Researcher: The target is a putative zinc-finger domain-containing protein from Bacteria candidate phyla, possibly just one domain of it.

Target sequence: MIRLTCRQVIARLADYIDAALGGLMRARVSLHLLLCSECRAYLETYRRTIALVGEAGRVEMPGDARHRVTRELLERLRREG

Starting minibinder, 86 residues: MTFDAFLDRFRRRGYDPEYVPLMVDGRPRLFIVLRPREASRRPNLRIVLAFEFDGDALVFTRHPMFDDAGSADEVVREFVRRVFGQ

Structure prediction before any mutation:
């Protein structure tokens, strides 16, 4: 029985919240969270961050922000192409 | 709310947000990488928020978490590789 590392658990927290882990992996992550306060803190941070996105509603890009983002996109395309 | 006000919400919660726009599968997408401020107990945490554009608005699609000290660009490229294939 190989124990999960904190890094392995952190990488699976999104799937854990979305109920997308298989039963054995979900049980292993749940056991780690029971025993590890640091990983519980990561989970809480993640939950709160997602809640902030949901509370924001519609996020609009007025012209100045749109121009900044578009310029950055075009610069990245030039570097890769 | 506006994009800058949205970023400010994360700043008030102790993050330094950084955005990375990329073309992925022929569509423009915007990624916001949240890095905790340097005084954080978790300086290597990165949360990636993935958005698509709907006209002048952003549509949230995904929310992975990473424990990786890479730059925003590096973290986003790893996210794109994992989620959209490589």

How does the binder sit?

Modeller: Its first helix and strands lie against the target's helices, around Y46, T49, L52, V53 and V69. Binder M1, F3, D56 and L58 form backbone hydrogen bonds with the target loop from R58 to M61. Every structure and outcome here is a computed prediction, not a measurement.

Researcher: Say we engineer R to H at position 13 and F to Y at position 51 into the binder. R13 rests on target L52, while F51 has no steady contact. Gain, loss, or no real change?

Modeller: A predicted gain, and this mutant becomes the current lead. H13 still rests on L52, Y51 grazes target V53, and binder D68 gains a salt bridge with target R7. Neither substitution can be credited alone.

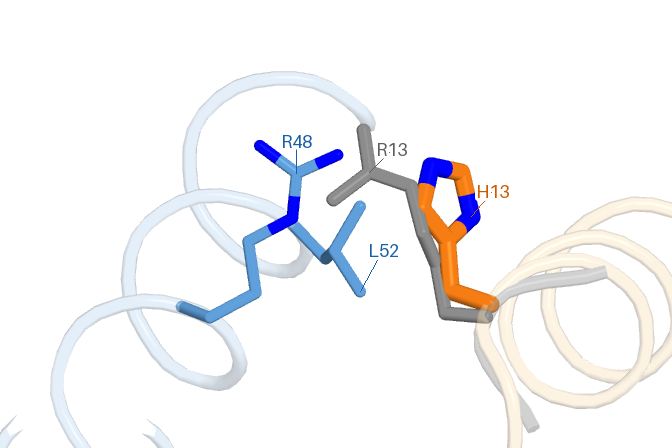
R to H at position 13 near target R48 and L52, with the old side chain gray, the new one orange and target residues blue. Only one of the repeated predictions is pictured each time, with dashes for its possible hydrogen bonds; some don't hold up in repeat predictions, and the text doesn't count them.

Researcher: How would you label R to E at position 9 with D to M at position 56? R9 forms a salt bridge with target E55, and D56 with target R66.

Modeller: A large predicted loss. Both bridges vanish, though M56 keeps its backbone bond to target M61. Losing complementary charges probably hurts, but the two effects can't be separated.

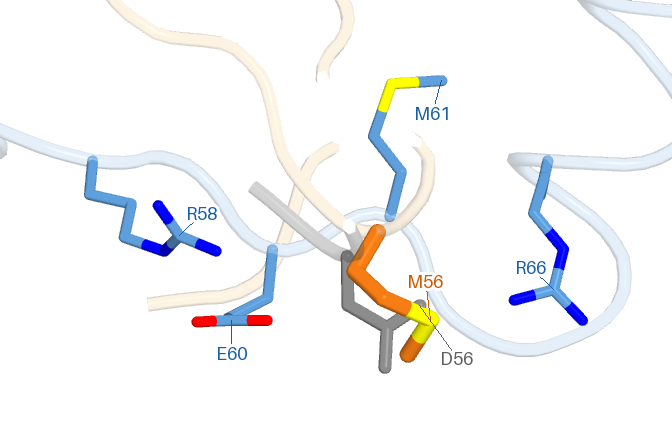
D to M at position 56, with target R58, E60, M61 and R66.

Researcher: P21 nestles against target V69, E72, L73 and R76. Would P to D at position 21 tighten or loosen the grip?

Modeller: Neither, the prediction suggests. D21 instead touches target A65 and pairs with target R68, which binder D4 releases. The new contacts may offset the old.

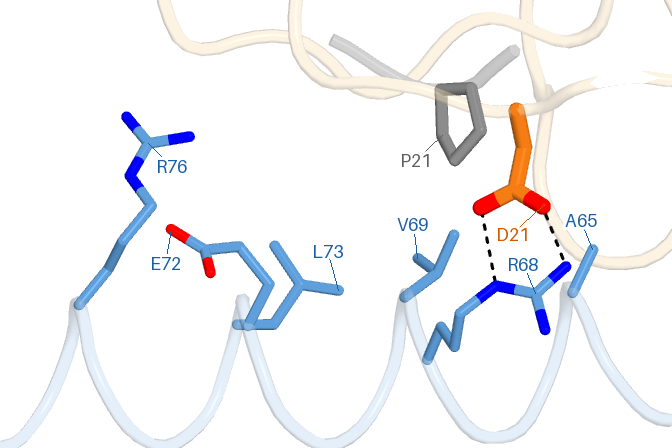
P to D at position 21, with target A65, R68, V69 and L73.

Researcher: M1 lies on target A56 and bonds to the backbone of R58 and E60. After M to N at position 1, does the mutant bind more or less avidly?

Modeller: Much less avidly, as modelled. N1 holds no steady contact, and binder R9 loses target E55. Methionine's nonpolar side chain may anchor the terminus so its backbone can pair.

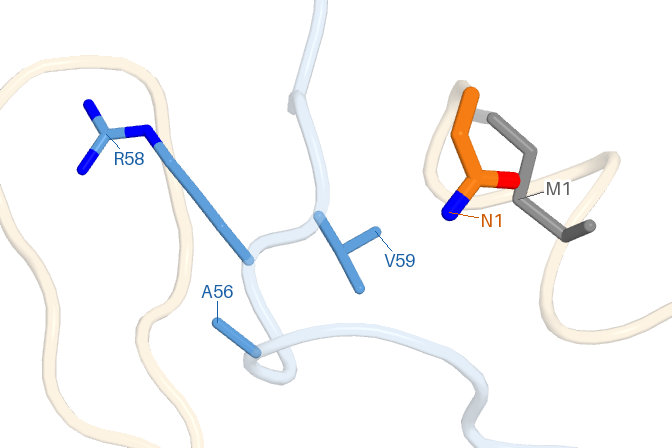
M to N at position 1, with target A56, R58 and V59.

Researcher: Is R to L at position 41 favourable or unfavourable? This loop arginine touches target E38.

Modeller: Neither; it is predicted to be neutral. L41 settles against target A41, Y42 and T45, while binder D67 and D68 lose contacts, perhaps cancelling any benefit.

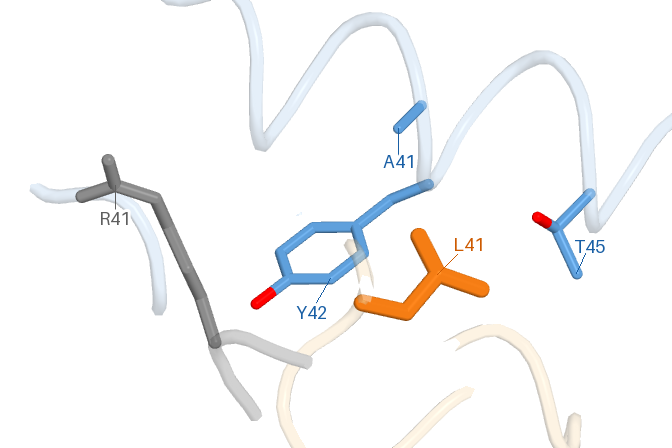
R to L at position 41, with the old binder overlaid on the new pose beside target A41, Y42 and T45.

Researcher: Say we put in R to K at position 9, where arginine meets target L52 and E55. Any gain or loss?

Modeller: No real change is expected. K9 keeps both contacts, plausibly because lysine also offers a long chain with a positive tip.

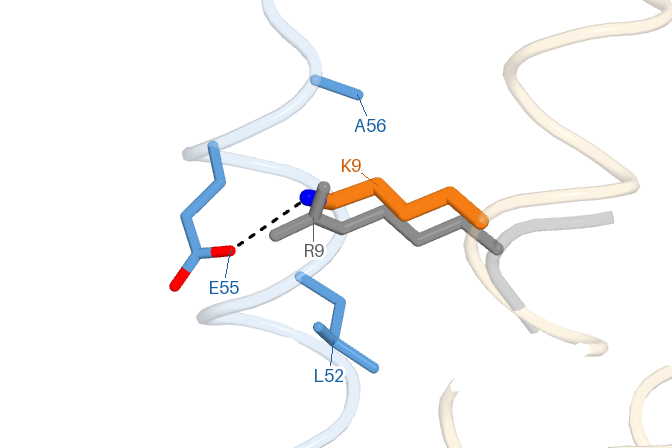
R to K at position 9, with target L52, E55 and A56.

Researcher: F3 leans on target M61 and bonds to the E60 backbone. Is F to L at position 3 a gain, a loss or neutral?

Modeller: Neutral, by prediction. L3 preserves both interactions, so an aromatic ring seems unnecessary here.

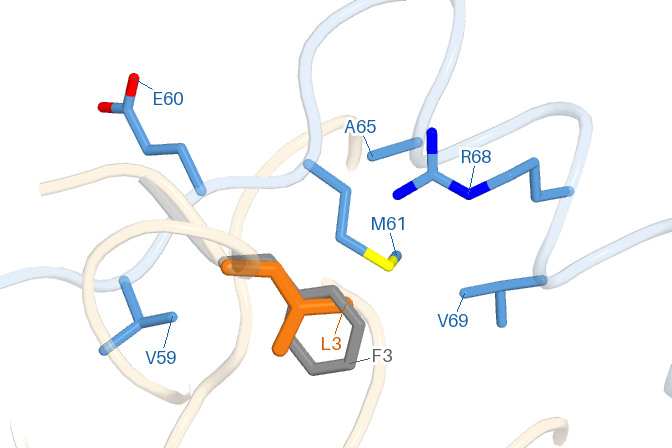
F to L at position 3, with target V59, E60, M61 and V69.

Researcher: Would D to E at position 4 with Y to H at position 19 tighten or loosen the hold? D4 pairs with target R68, and Y19 covers target V69.

Modeller: Loosen it, in the model. E4 keeps the salt bridge, while H19 leaves V69 to hydrogen-bond with target E72. Lost nonpolar contact could be responsible, though neither substitution appears alone.

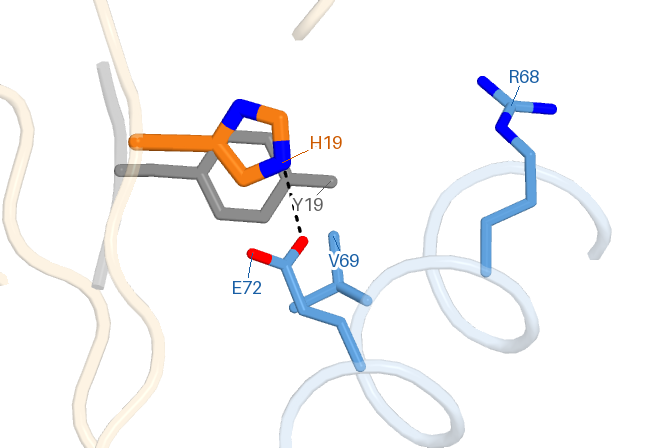
Y to H at position 19, with target R68, V69 and E72.

Researcher: Next are M to F at position 1 and F to V at position 10. M1 holds target A56 and the adjoining loop, and F10 presses on target L52. More or less avid?

Modeller: Far less avid, according to the prediction. The mutant has no reliable modelled placement, so contacts can't explain the result or assign blame.

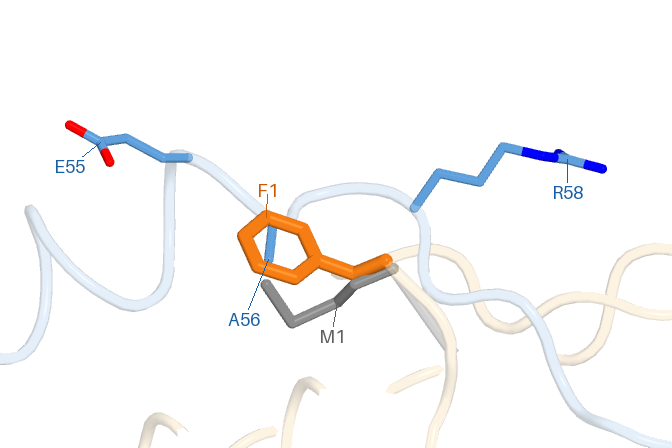
M to F at position 1, with target E55, A56 and R58.

Researcher: Is R to N at position 41, replacing the arginine against target E38, favourable or unfavourable?

Modeller: Neither; the computed outcome is about the same. N41 only brushes target E38 and Y42. With leucine also tolerated, this position seems to contribute little.

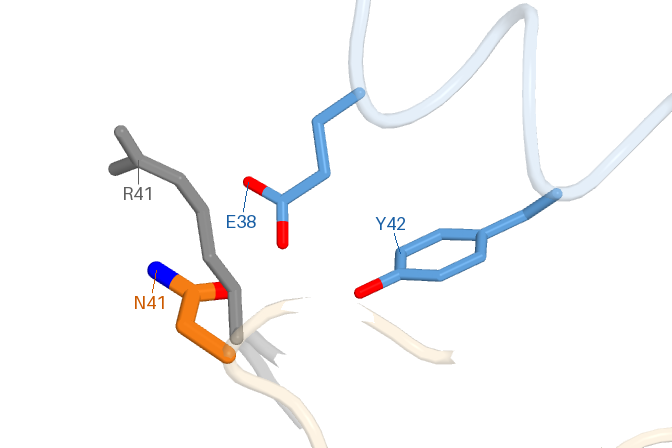
R to N at position 41, with target E38 and Y42.

Researcher: Say we introduce F to N at position 10 and D to Q at position 73. F10 sits on target L52, and D73 pairs with target R76. Gain, loss, or no change?

Modeller: A large predicted loss. N10 hardly reaches L52, and Q73 touches R76 without a salt bridge. Both mutants that shrink F10 fare badly, hinting that its bulk matters, but each carries another substitution.

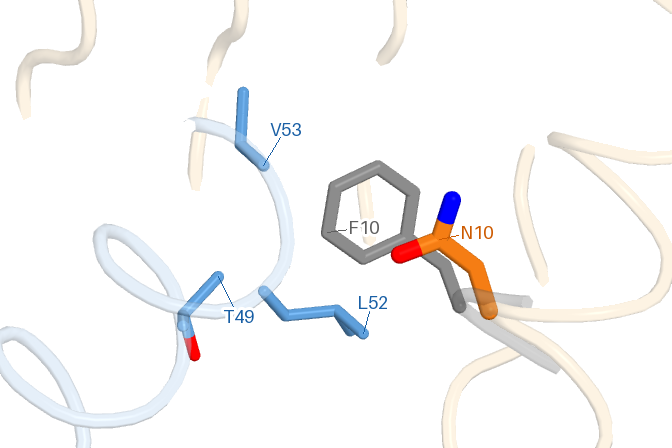
F to N at position 10, with target T49, L52 and V53.

Researcher: D67 touches target I10 and pairs with target R7. What label does D to S at position 67 get?

Modeller: Neutral, as predicted. S67 makes no lasting contact, so those interactions appear dispensable, perhaps offset by binder P64 engaging target Y46.

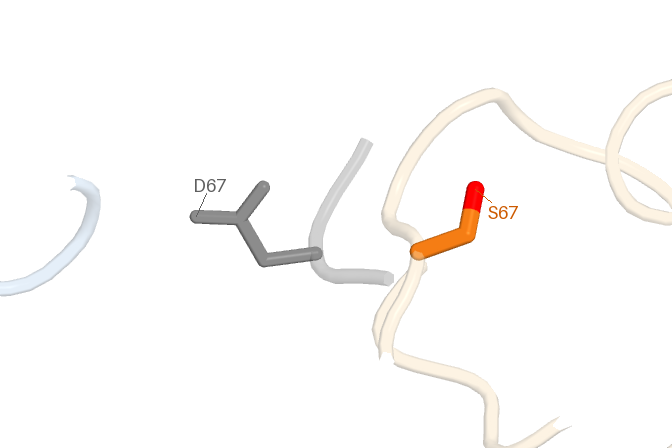
D to S at position 67, with the old binder overlaid on the new pose and no target residue close enough to draw.

Researcher: Would F to W at position 3 with D to N at position 67 tighten or loosen things? F3 meets target E60 and M61, and D67 meets target R7 and I10.

Modeller: The modelled grip loosens. W3 keeps its contacts and adds target A65, while N67 retains only I10. Since serine drops the R7 bridge harmlessly, tryptophan's bulk is a suspect, though unproven.

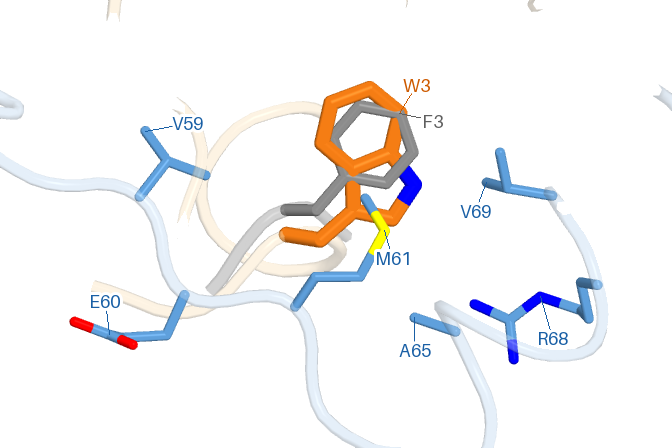
F to W at position 3, with target E60, M61 and A65.

Researcher: I47, on a binder strand, rests against target Y46 and T49. After I to A at position 47, is binding more or less avid?

Modeller: Much less avid, the prediction says. A47 loses steady contact with the target. A lone methyl group probably leaves a gap where isoleucine fits.

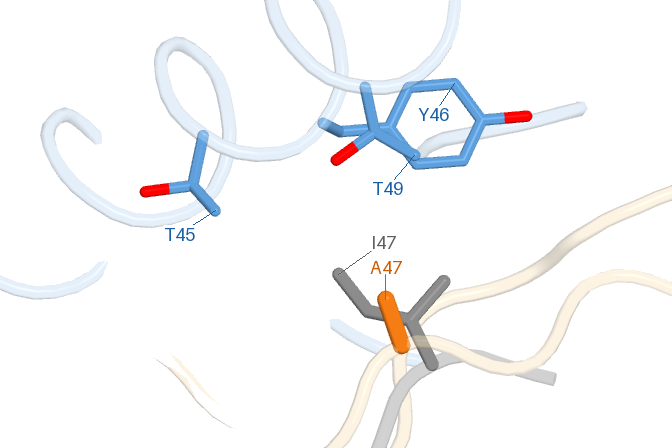
I to A at position 47, with target T45, Y46 and T49.

Researcher: A57 lies against target R58. Is A to G at position 57 favourable or unfavourable?

Modeller: Favourable, as computed, and this mutant becomes the current lead. G57 lightly skims target R58 through M61, and binder D54 gains a backbone hydrogen bond to R58. Glycine's flexibility may let the binder's turn fit that loop better.

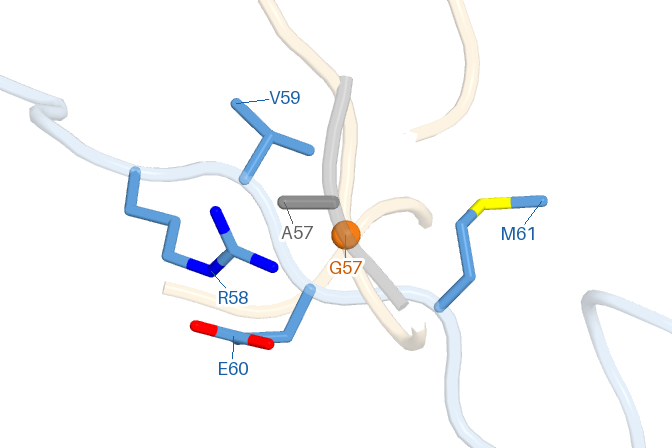
A to G at position 57, with target R58, V59, E60 and M61.

Researcher: Say we make V to E at position 20 and M to Y at position 65. V20 grazes target R76, and M65 lies on target I10 and Y46. Gain, loss, or neither?

Modeller: A large predicted loss. E20 gains a salt bridge with R76, but Y65 has no stable contact, and binder I47 and H63 stop packing against Y46. The rigid ring may disrupt that cluster, though E20 could contribute.

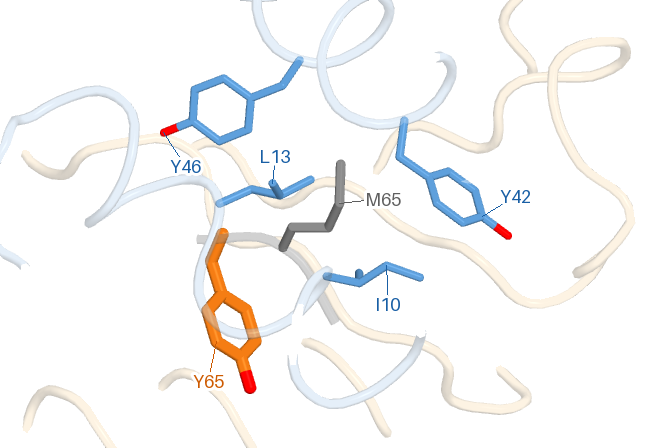
M to Y at position 65, with target I10, L13, Y42 and Y46.

Researcher: P64 only just reaches target A14 and Y46. How would you label P to R at position 64?

Modeller: A large predicted gain, making this the current lead. R64 forms a salt bridge with target D15 and a backbone hydrogen bond to Y46, while binder H63 bonds to target D18. Arginine's reach and charge probably suit this acidic patch, and removing proline may free the backbone.

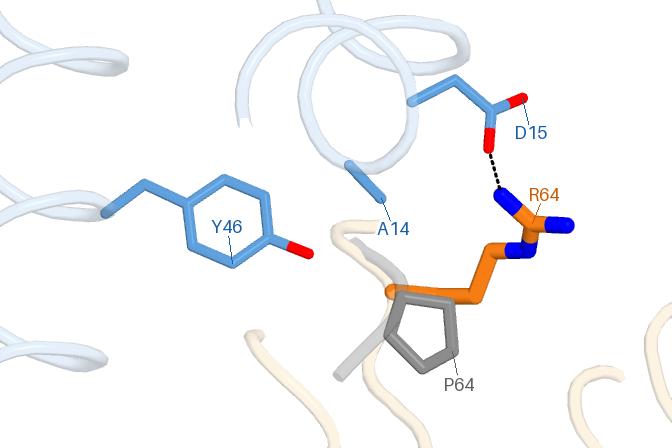
P to R at position 64, with target A14, D15 and Y46.

Researcher: Which design is best overall?

Modeller: That last mutant, which is predicted to be far better than the start, with a confidently modelled interface. It carries R to H at position 13, F to Y at 51, A to G at 57 and P to R at 64.

Final sequence: MTFDAFLDRFRRHGYDPEYVPLMVDGRPRLFIVLRPREASRRPNLRIVLAYEFDGDGLVFTRHRMFDDAGSADEVVREFVRRVFGQ

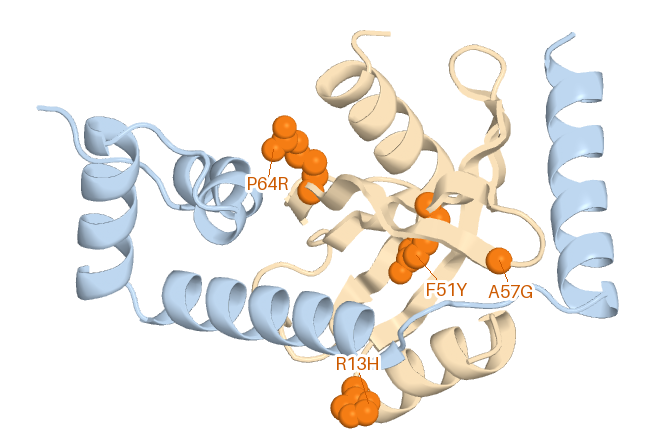
The final complex, with the target pale blue, the binder pale orange and side chains that differ from the start as orange spheres.

Researcher: What does this target want from a binder?

Modeller: The predictions favour substantial nonpolar side chains against its helices: I47 on target Y46 and T49, and M1 on target A56. F10 on target L52, Y19 on V69 and M65 on I10 and Y46 probably matter too, though that evidence comes from paired substitutions.

They also favour backbone pairing with the target's R58 to M61 loop, glycine at binder position 57, and arginine at 64 facing target D15. With less certainty, keep position 9 positive for target E55, and positions 56 and 73 acidic for target R66 and R76.

Binder positions 21, 41 and 67 tolerate some change, and position 3 accepts leucine. Avoid shrinking I47, replacing M1 with asparagine, or giving up packing around target Y46, even for a new salt bridge elsewhere.